An acidic protein surface with exposed hydrophobic side chains poses a double problem: a binder must cover the nonpolar patch while leaving the charges around it paired or solvated. On this DUF1488 domain-containing protein, the site spans a helix and a neighbouring strand edge, and the binder is a nanobody. All structures and binding outcomes here are computed predictions, not laboratory measurements.

Target sequence: MEFEDAASWDDKFSGVKFAAKAAGKRYIFAVSRSALIDFFQTADTKEQAFLNFEENRSRFERLATRRVVEEKLPHDDGPIVITYLICIEYQL

Starting nanobody, numbered sequentially rather than by an antibody scheme: QLQLVESGGGLVQAGGSMRLSCAASGSIIGKAMGWHRQAPGKQRELVAAIKGGRTLYDDSVKGRFTISRDNTKNTVYLQMNSLKVEDTAVYYCARLELGPRRALYWGQGTQVTVSS

Predicted complex (target, then binder):
Amino acid sequence: MEFEDAASWDDKFSGVKFAAKAAGKRYIFAVSRSALIDFFQTADTKEQAFLNFEENRSRFERLATRRVVEEKLPHDDGPIVITYLICIEYQL
Amino acid sequence: QLQLVESGGGLVQAGGSMRLSCAASGSIIGKAMGWHRQAPGKQRELVAAIKGGRTLYDDSVKGRFTISRDNTKNTVYLQMNSLKVEDTAVYYCARLELGPRRALYWGQGTQVTVSS
């Protein structure tokens, strides 16, 4: 998967969205606040959430790829959510 | 001590463009840098961040604002396009990593006013 360099913060979701392309399809992923803050046990700020994401970006990208491939998730059924429990299940 | 000085703010009509600059007194290579804004009566909030070649934008500015950096000038930029009245705020540059001091490094801020 070819991951895009730009990510975004969604205030209603309270987390980071990022995207990738594969085989002409664009997948959107959304990493929850629990995955960014509680899993890493850091201060609960938007700045810290961004830092946690960027310092572990390759791990999130690998997890996102595994979910799409292994679970055969569609590209067009809304964002693929990565929660604290998903991080545990996939051994982030 | 790292000092950050913002410039480029001013008055602009809705739909217009403006570029903010943040000059750093020391190297920002490899550091996460951000632009925050504080609208009247609101809390200061991160709107754009950059670390290396990676960026993050608040959804309210995604597609309109672009954060960038010039490492040779120790400068961070915020290009703001398609400006809206709700973008009116004081914009602050910051280094985002908390060190042993547990505080962000802030600039003094630059006022951006978008008129309709």
């Amino acid at each position: 998967m070819e991951f895009e360099d730009a990510a975004s913060w969604d205030d209603k979701f309270s987390g980071v969205k990022f995207a990738a392309k594969a085989a002409g399809k664009r997948y959107i992923f959304a990493v929850s606040r629990s995955a960014l803050i509680d899993f890493f046990q850091t201060a609960d700020t938007k700045e810290q959430a961004f830092l946690n994401f960027e310092e572990n970006r390759s791990r999130f990208e690998r997890l996102a790829t595994r979910r799409v491939v292994e679970e055969k998730l569609p590209h067009d059924d809304g964002p693929i959510v990565i929660t604290y429990l998903i991080c545990i299940e996939y051994q982030l | 001590q790292l000092q950050l000085v913002e410039s480029g703010g001013g008055l602009v009509q809705a739909g217009g463009s403006m570029r903010l600059s943040c000059a750093a007194s020391g190297s920002i290579i490899g550091k996460a840098m951000g632009w925050h804004r504080q609208a009247p009566g609101k809390q200061r909030e991160l709107v754009a961040a950059i670390k290396g070649g990676r960026t993050l934008y608040d959804d309210s500015v995604k597609g309109r604002f672009t954060i960038s950096r010039d490492n040779t000038k120790n400068t961070v930029y915020l290009q703001m396009n398609s400006l809206k009245v709700e973008d009116t705020a004081v914009y602050y540059c910051a280094r985002l990593e908390l060190g042993p001091r547990r505080a962000l490094y802030w600039g003094q801020g630059t006022q951006v006013t978008v008129s309709s």

Initially, binder Thr55, Tyr57 and Asp59 pair their backbones with the target's Asp5 to Trp9 stretch. Binder Ala49, Lys51, Leu56 and Leu96 surround target Phe50, while binder Lys51, Arg54, Asp58 and Asp59 form salt bridges.

The first variant, L96W/R101G/R102G, is classed as enhancing predicted affinity. In CDR3, Leu96 touches only target Phe50; the larger tryptophan also covers Glu47 and Leu51 and hydrogen-bonds to the Glu47 backbone. Binder positions 101 and 102 make no lasting contact before or after. The indole is a plausible cause, though its effect is not isolated. This variant becomes the reference, the design on which further changes are made.

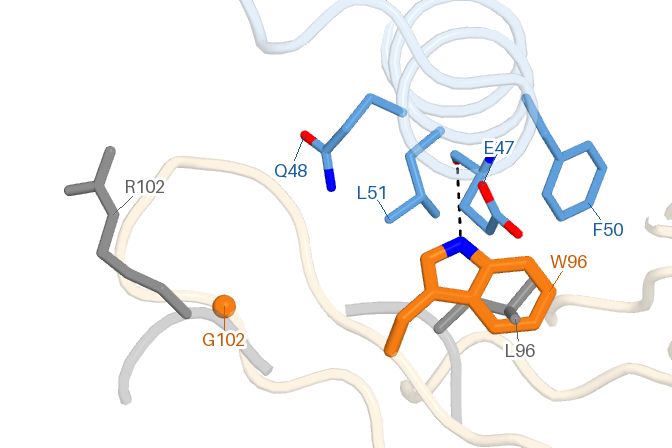
L96W and R102G, shown with target Glu47, Phe50 and Leu51, with old side chains gray, new ones orange and target residues blue. Each close-up shows one of several predicted models, with close polar atoms joined by dashes; some don't hold up in repeat predictions, and the text doesn't count them.

G99N, applied to the reference, yields about the same predicted binding. Binder Gly99 makes a backbone hydrogen bond to target Gln48, whereas asparagine only grazes Ala43 and Gln48. The added amide finds no firm partner, and glycine stays.

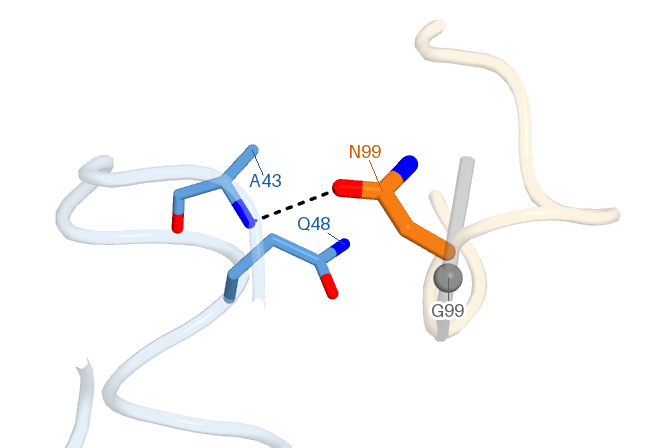
G99N beside target Ala43 and Gln48.

Predicted binding, given L56I, drops sharply. Binder Leu56, in CDR2, lies between target Ala7, Ser8, Val16 and Phe50, where strand meets helix. With isoleucine the complex cannot be placed reliably. Branching next to the backbone may fit this junction poorly, and leucine is retained.

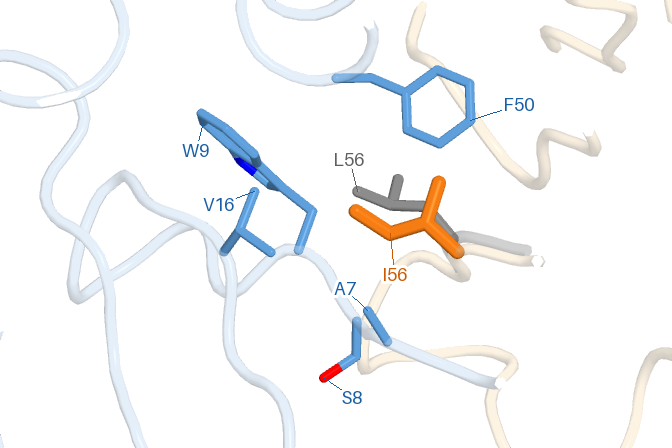
L56I among target Ala7, Ser8, Trp9, Val16 and Phe50.

Were the reference to take on R54E/Y57R/W96L, the expected result would be a large loss of binding. The binder shifts to another pose, with Glu54 against target Thr83 and Leu85, and Leu96 against target Ile88. Gone are the salt bridges from binder Arg54 to target Asp5 and Glu61, the strand pairing at binder position 57 and the indole contacts. No single change can be blamed, and none is kept.

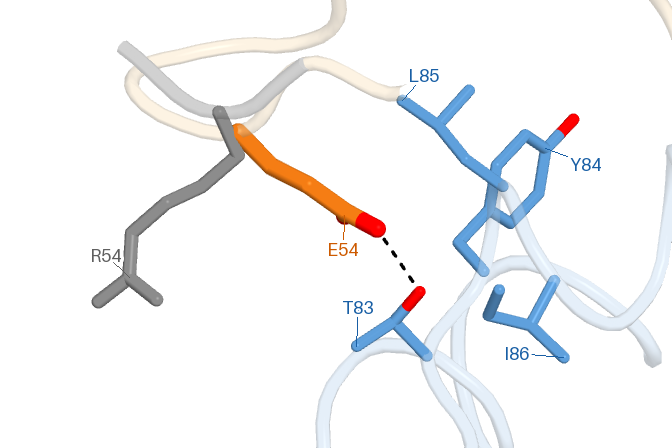
R54E near target Thr83 and Leu85, with the old binder laid onto the new pose.

In brief, the prediction for L56Y/W96L is much worse. Binder Tyr56 touches target Ser8, Trp9 and Phe50 but misses leucine's contacts with Ala7 and Val16, while binder Leu96 cannot supply the hydrogen bond to target Glu47. Binder Lys51 also loses its packing on the helix. Either change could loosen the hydrophobic centre, and the reference stands.

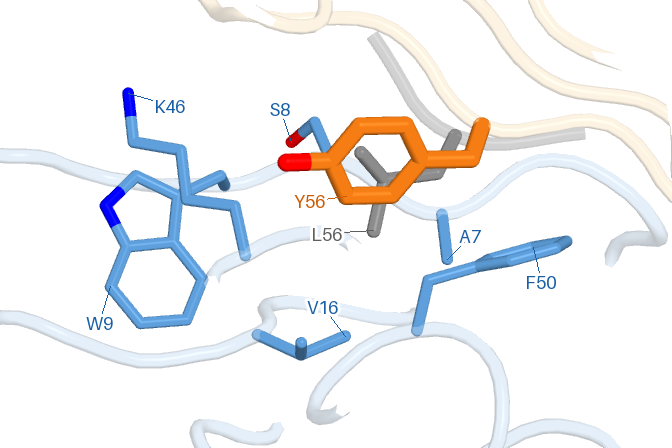
L56Y among target Ser8, Trp9, Val16 and Phe50.

L98I is classed as strongly reducing predicted affinity. Both isomers touch target Leu51 and Glu55, but binder Glu97 and Gly99 lose their backbone hydrogen bonds to target Gln48. A β-branched residue between them may distort the loop, and the change is dropped.

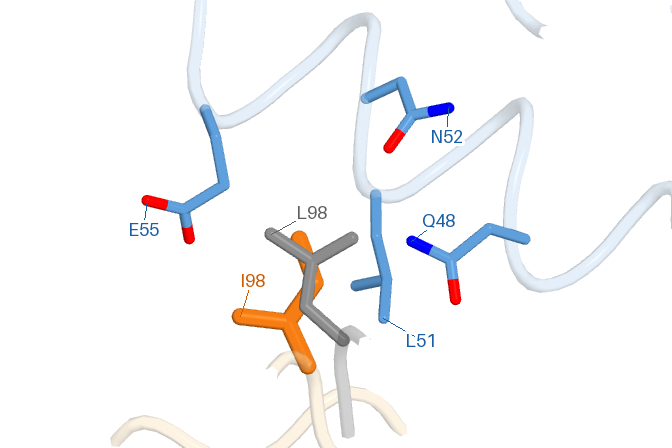
L98I beside target Gln48, Leu51, Asn52 and Glu55.

Y57L/L98Y, applied to the reference, yields a binder predicted to be tighter. Binder Leu57 preserves the pairing with target Ala7 and Trp9, which uses only main-chain atoms. Binder Tyr98 keeps leucine's contacts and adds packing and a hydrogen bond with target Asn52, while binder Arg54 gains a salt bridge to target Glu54. A ring with a polar tip seems suited to this partly polar helix face, although the two changes are not separated. Both enter the new reference.

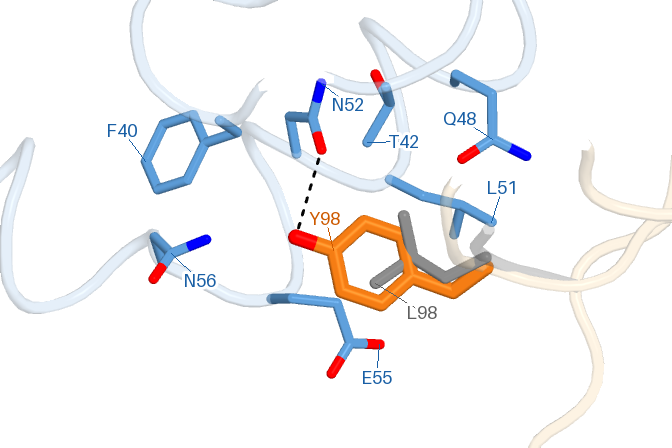
L98Y near target Gln48, Leu51, Asn52 and Glu55.

Modelled binding, given L56F, falls. Phenylalanine retains leucine's contacts with target Ser8, Trp9, Val16 and Phe50 and adds Ala7, so the contacts alone do not explain the loss. The rigid ring may fit less comfortably, and binder Leu56 stays.

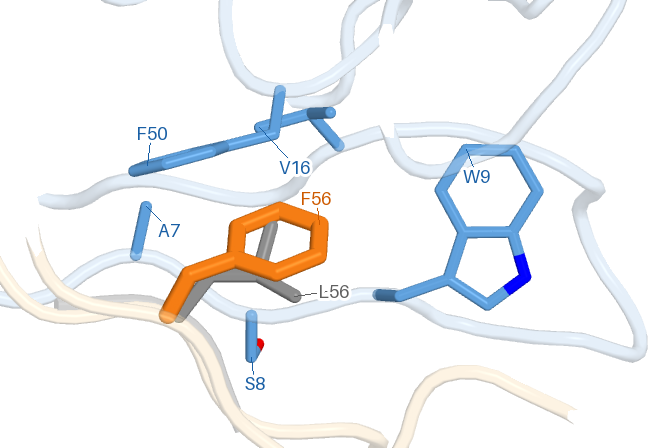
L56F among target Ala7, Ser8, Trp9, Val16 and Phe50.

Were the binder to adopt A49W/R54E, predicted binding would suffer greatly. No reliable pose emerges. In the reference, the small Ala49 meets target Phe50, and Arg54 pairs with target Asp5 and Glu54. Crowding by the indole and repulsion between carboxylates are both plausible, and neither change is kept.

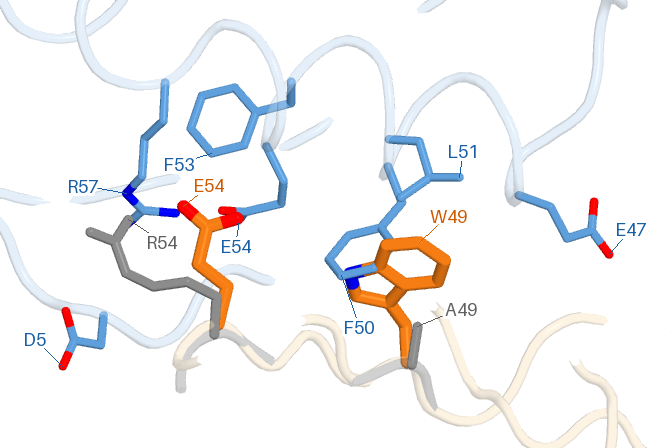
R54E and A49W laid onto the earlier pose, near target Asp5, Phe50, Glu54 and Arg57.

The computed verdict on A32V is far worse. In CDR1, Ala32 touches target Leu51, and valine reaches Phe50 as well. However, binder Trp96 loses its contact with target Phe50 and its hydrogen bond to Glu47, and binder Glu97 loses its bond to target Gln48. The extra methyl groups appear to displace CDR3, so alanine remains.

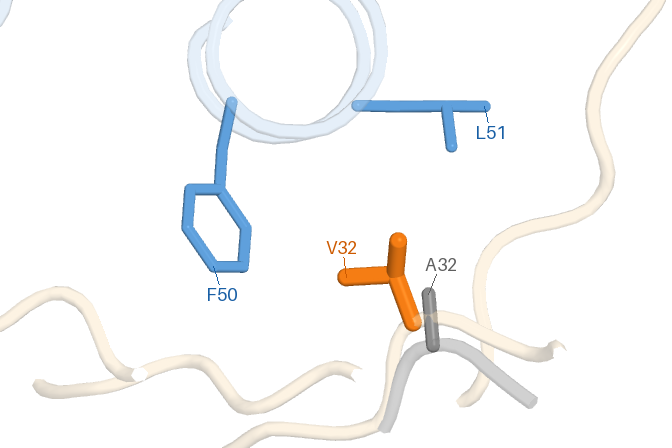
A32V beside target Phe50 and Leu51.

R54K/L56I is classed as greatly lowering expected affinity. The complex is too uncertain to show what replaces the salt bridges of binder Arg54 or the packing of Leu56. Since L56I alone has a similar effect on an earlier reference, this discarded pair says little about lysine.

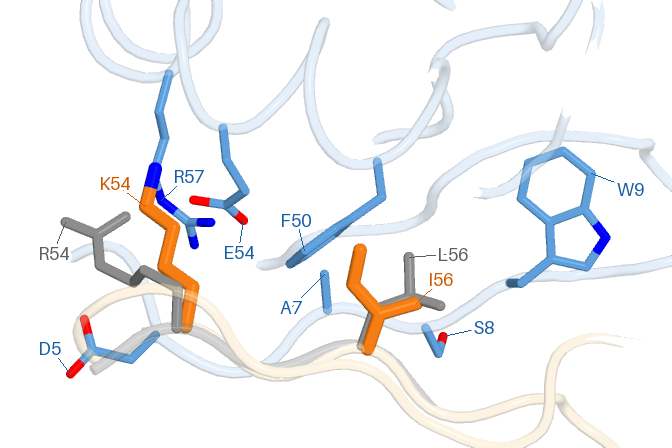
R54K and L56I laid onto the earlier pose, near target Asp5, Ser8, Phe50 and Glu54.

K51V/G53D/R54W, applied to the reference, yields a much looser binder in prediction, with no dependable pose. It removes binder Lys51 and Arg54, the cations paired with target Glu55, Asp5 and Glu54, and puts a carboxylate where binder Gly53 skims target Asp5. Lost charge complementarity is a likely reason, though shape changes too. The variant is set aside.

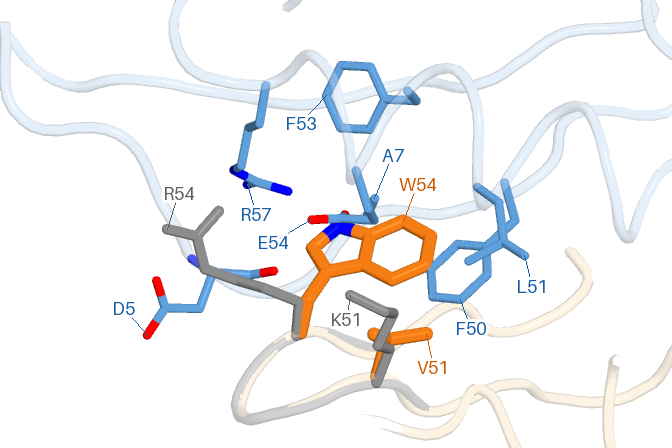
R54W and K51V laid onto the earlier pose, near target Asp5, Phe50, Leu51 and Glu54.

Computed binding, given L56F/W96L/Y98P, declines. Binder Phe56 still sits at the junction, but Leu96 touches only target Phe50 and Pro98 only target Leu51, and their hydrogen bonds to target Glu47 and Asn52 disappear. Thinner coverage of the helix may contribute, although L56F is unfavorable by itself. The reference is unchanged.

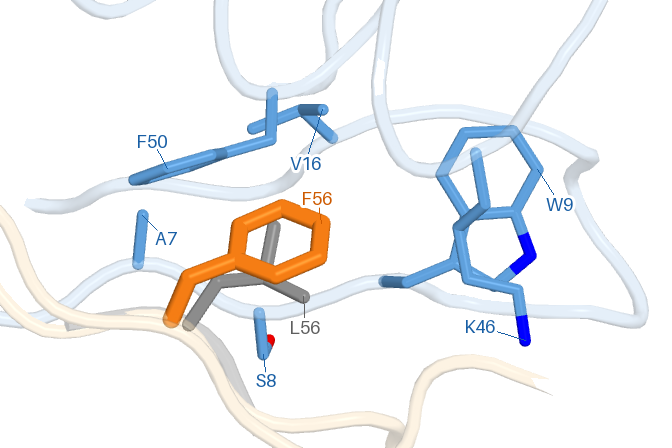
L56F near target Ala7, Trp9, Val16 and Phe50.

Were the reference to carry A49F/R54G/D58I, a large loss of binding would be expected. The binder has no well-defined position on the target. These CDR2 changes put a ring where binder Ala49 meets target Phe50, and remove the salt bridges from binder Arg54 to target Asp5 and Glu54 and from binder Asp58 to target Lys46. Crowding, lost ion pairs or both may be responsible, and the variant is discarded.

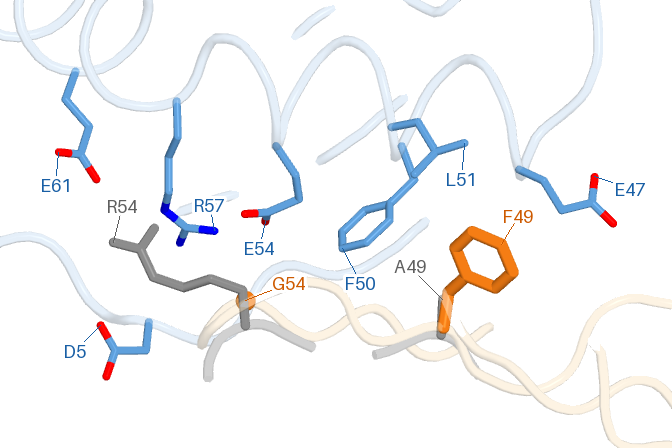
R54G and A49F, shown with target Asp5, Phe50, Glu54 and Arg57.

Summed up, the prediction for L56F/L57Y/Y98A is far worse. Binder Phe56 packs as it does in the single variant, and Tyr57 maintains the strand pairing, but Ala98 keeps only target Leu51, giving up Asn52 and Glu55. The loss exceeds that of L56F alone, which suggests a role for binder Tyr98 without excluding position 57. None of these changes is retained.

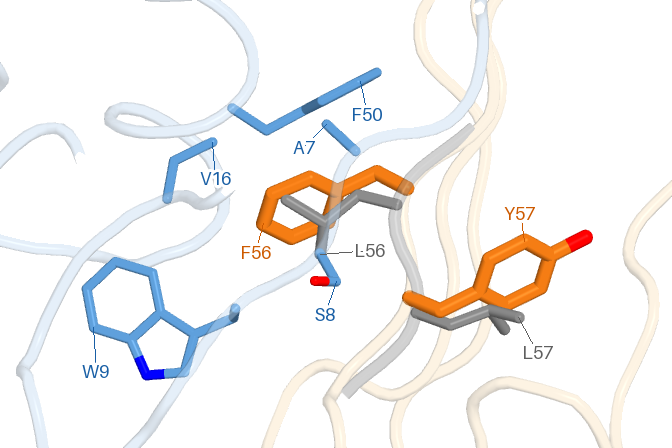
L56F and L57Y near target Ala7, Ser8, Trp9, Val16 and Phe50.

E97D is classed as enhancing predicted affinity. Either residue at this CDR3 position makes a backbone hydrogen bond to target Gln48, and the only other difference is that binder Arg54 loses its salt bridge to target Glu54. The contacts do not account for the gain, but the shorter side chain is kept.

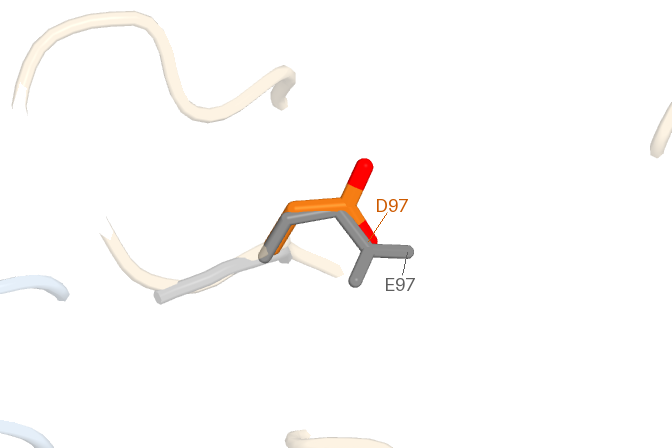
E97D, with no target residue close enough to be drawn.

This variant is the best design overall. It carries Y57L/L96W/E97D/L98Y/R101G/R102G, has a confidently modelled interface and is predicted to bind far better than the starting nanobody.

Final sequence: QLQLVESGGGLVQAGGSMRLSCAASGSIIGKAMGWHRQAPGKQRELVAAIKGGRTLLDDSVKGRFTISRDNTKNTVYLQMNSLKVEDTAVYYCARWDYGPGGALYWGQGTQVTVSS

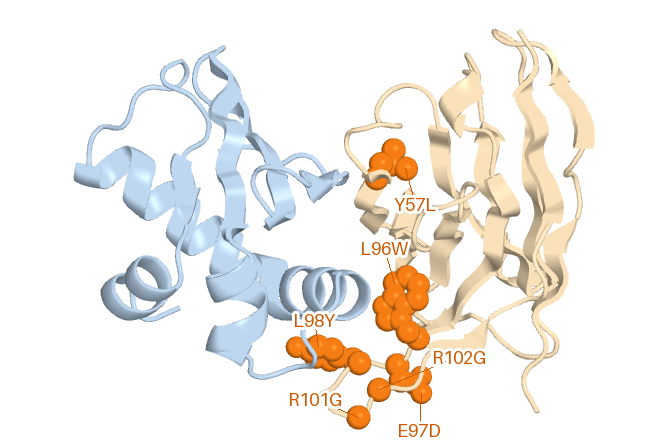
The final complex, with the target pale blue, the binder pale orange and the side chains that differ from the start as orange spheres.

The predictions favor a binder that pairs its backbone with the target's strand edge and fits closely around target Phe50 and Leu51. Binder position 56 prefers leucine to isoleucine or an aromatic ring, whereas position 57 pairs through its main chain as either leucine or tyrosine. Small residues suit binder position 32 and probably 49. In CDR3, the favored set is Trp96, Asp97 and Tyr98, whose two rings combine packing with hydrogen bonds to the helix. Binder Lys51 and Arg54 supply cations for the acidic rim, although neither is tested alone. The features to avoid are β-branching at binder positions 32, 56 and 98 and, less certainly, bulk at 49 and loss of positive charge in CDR2.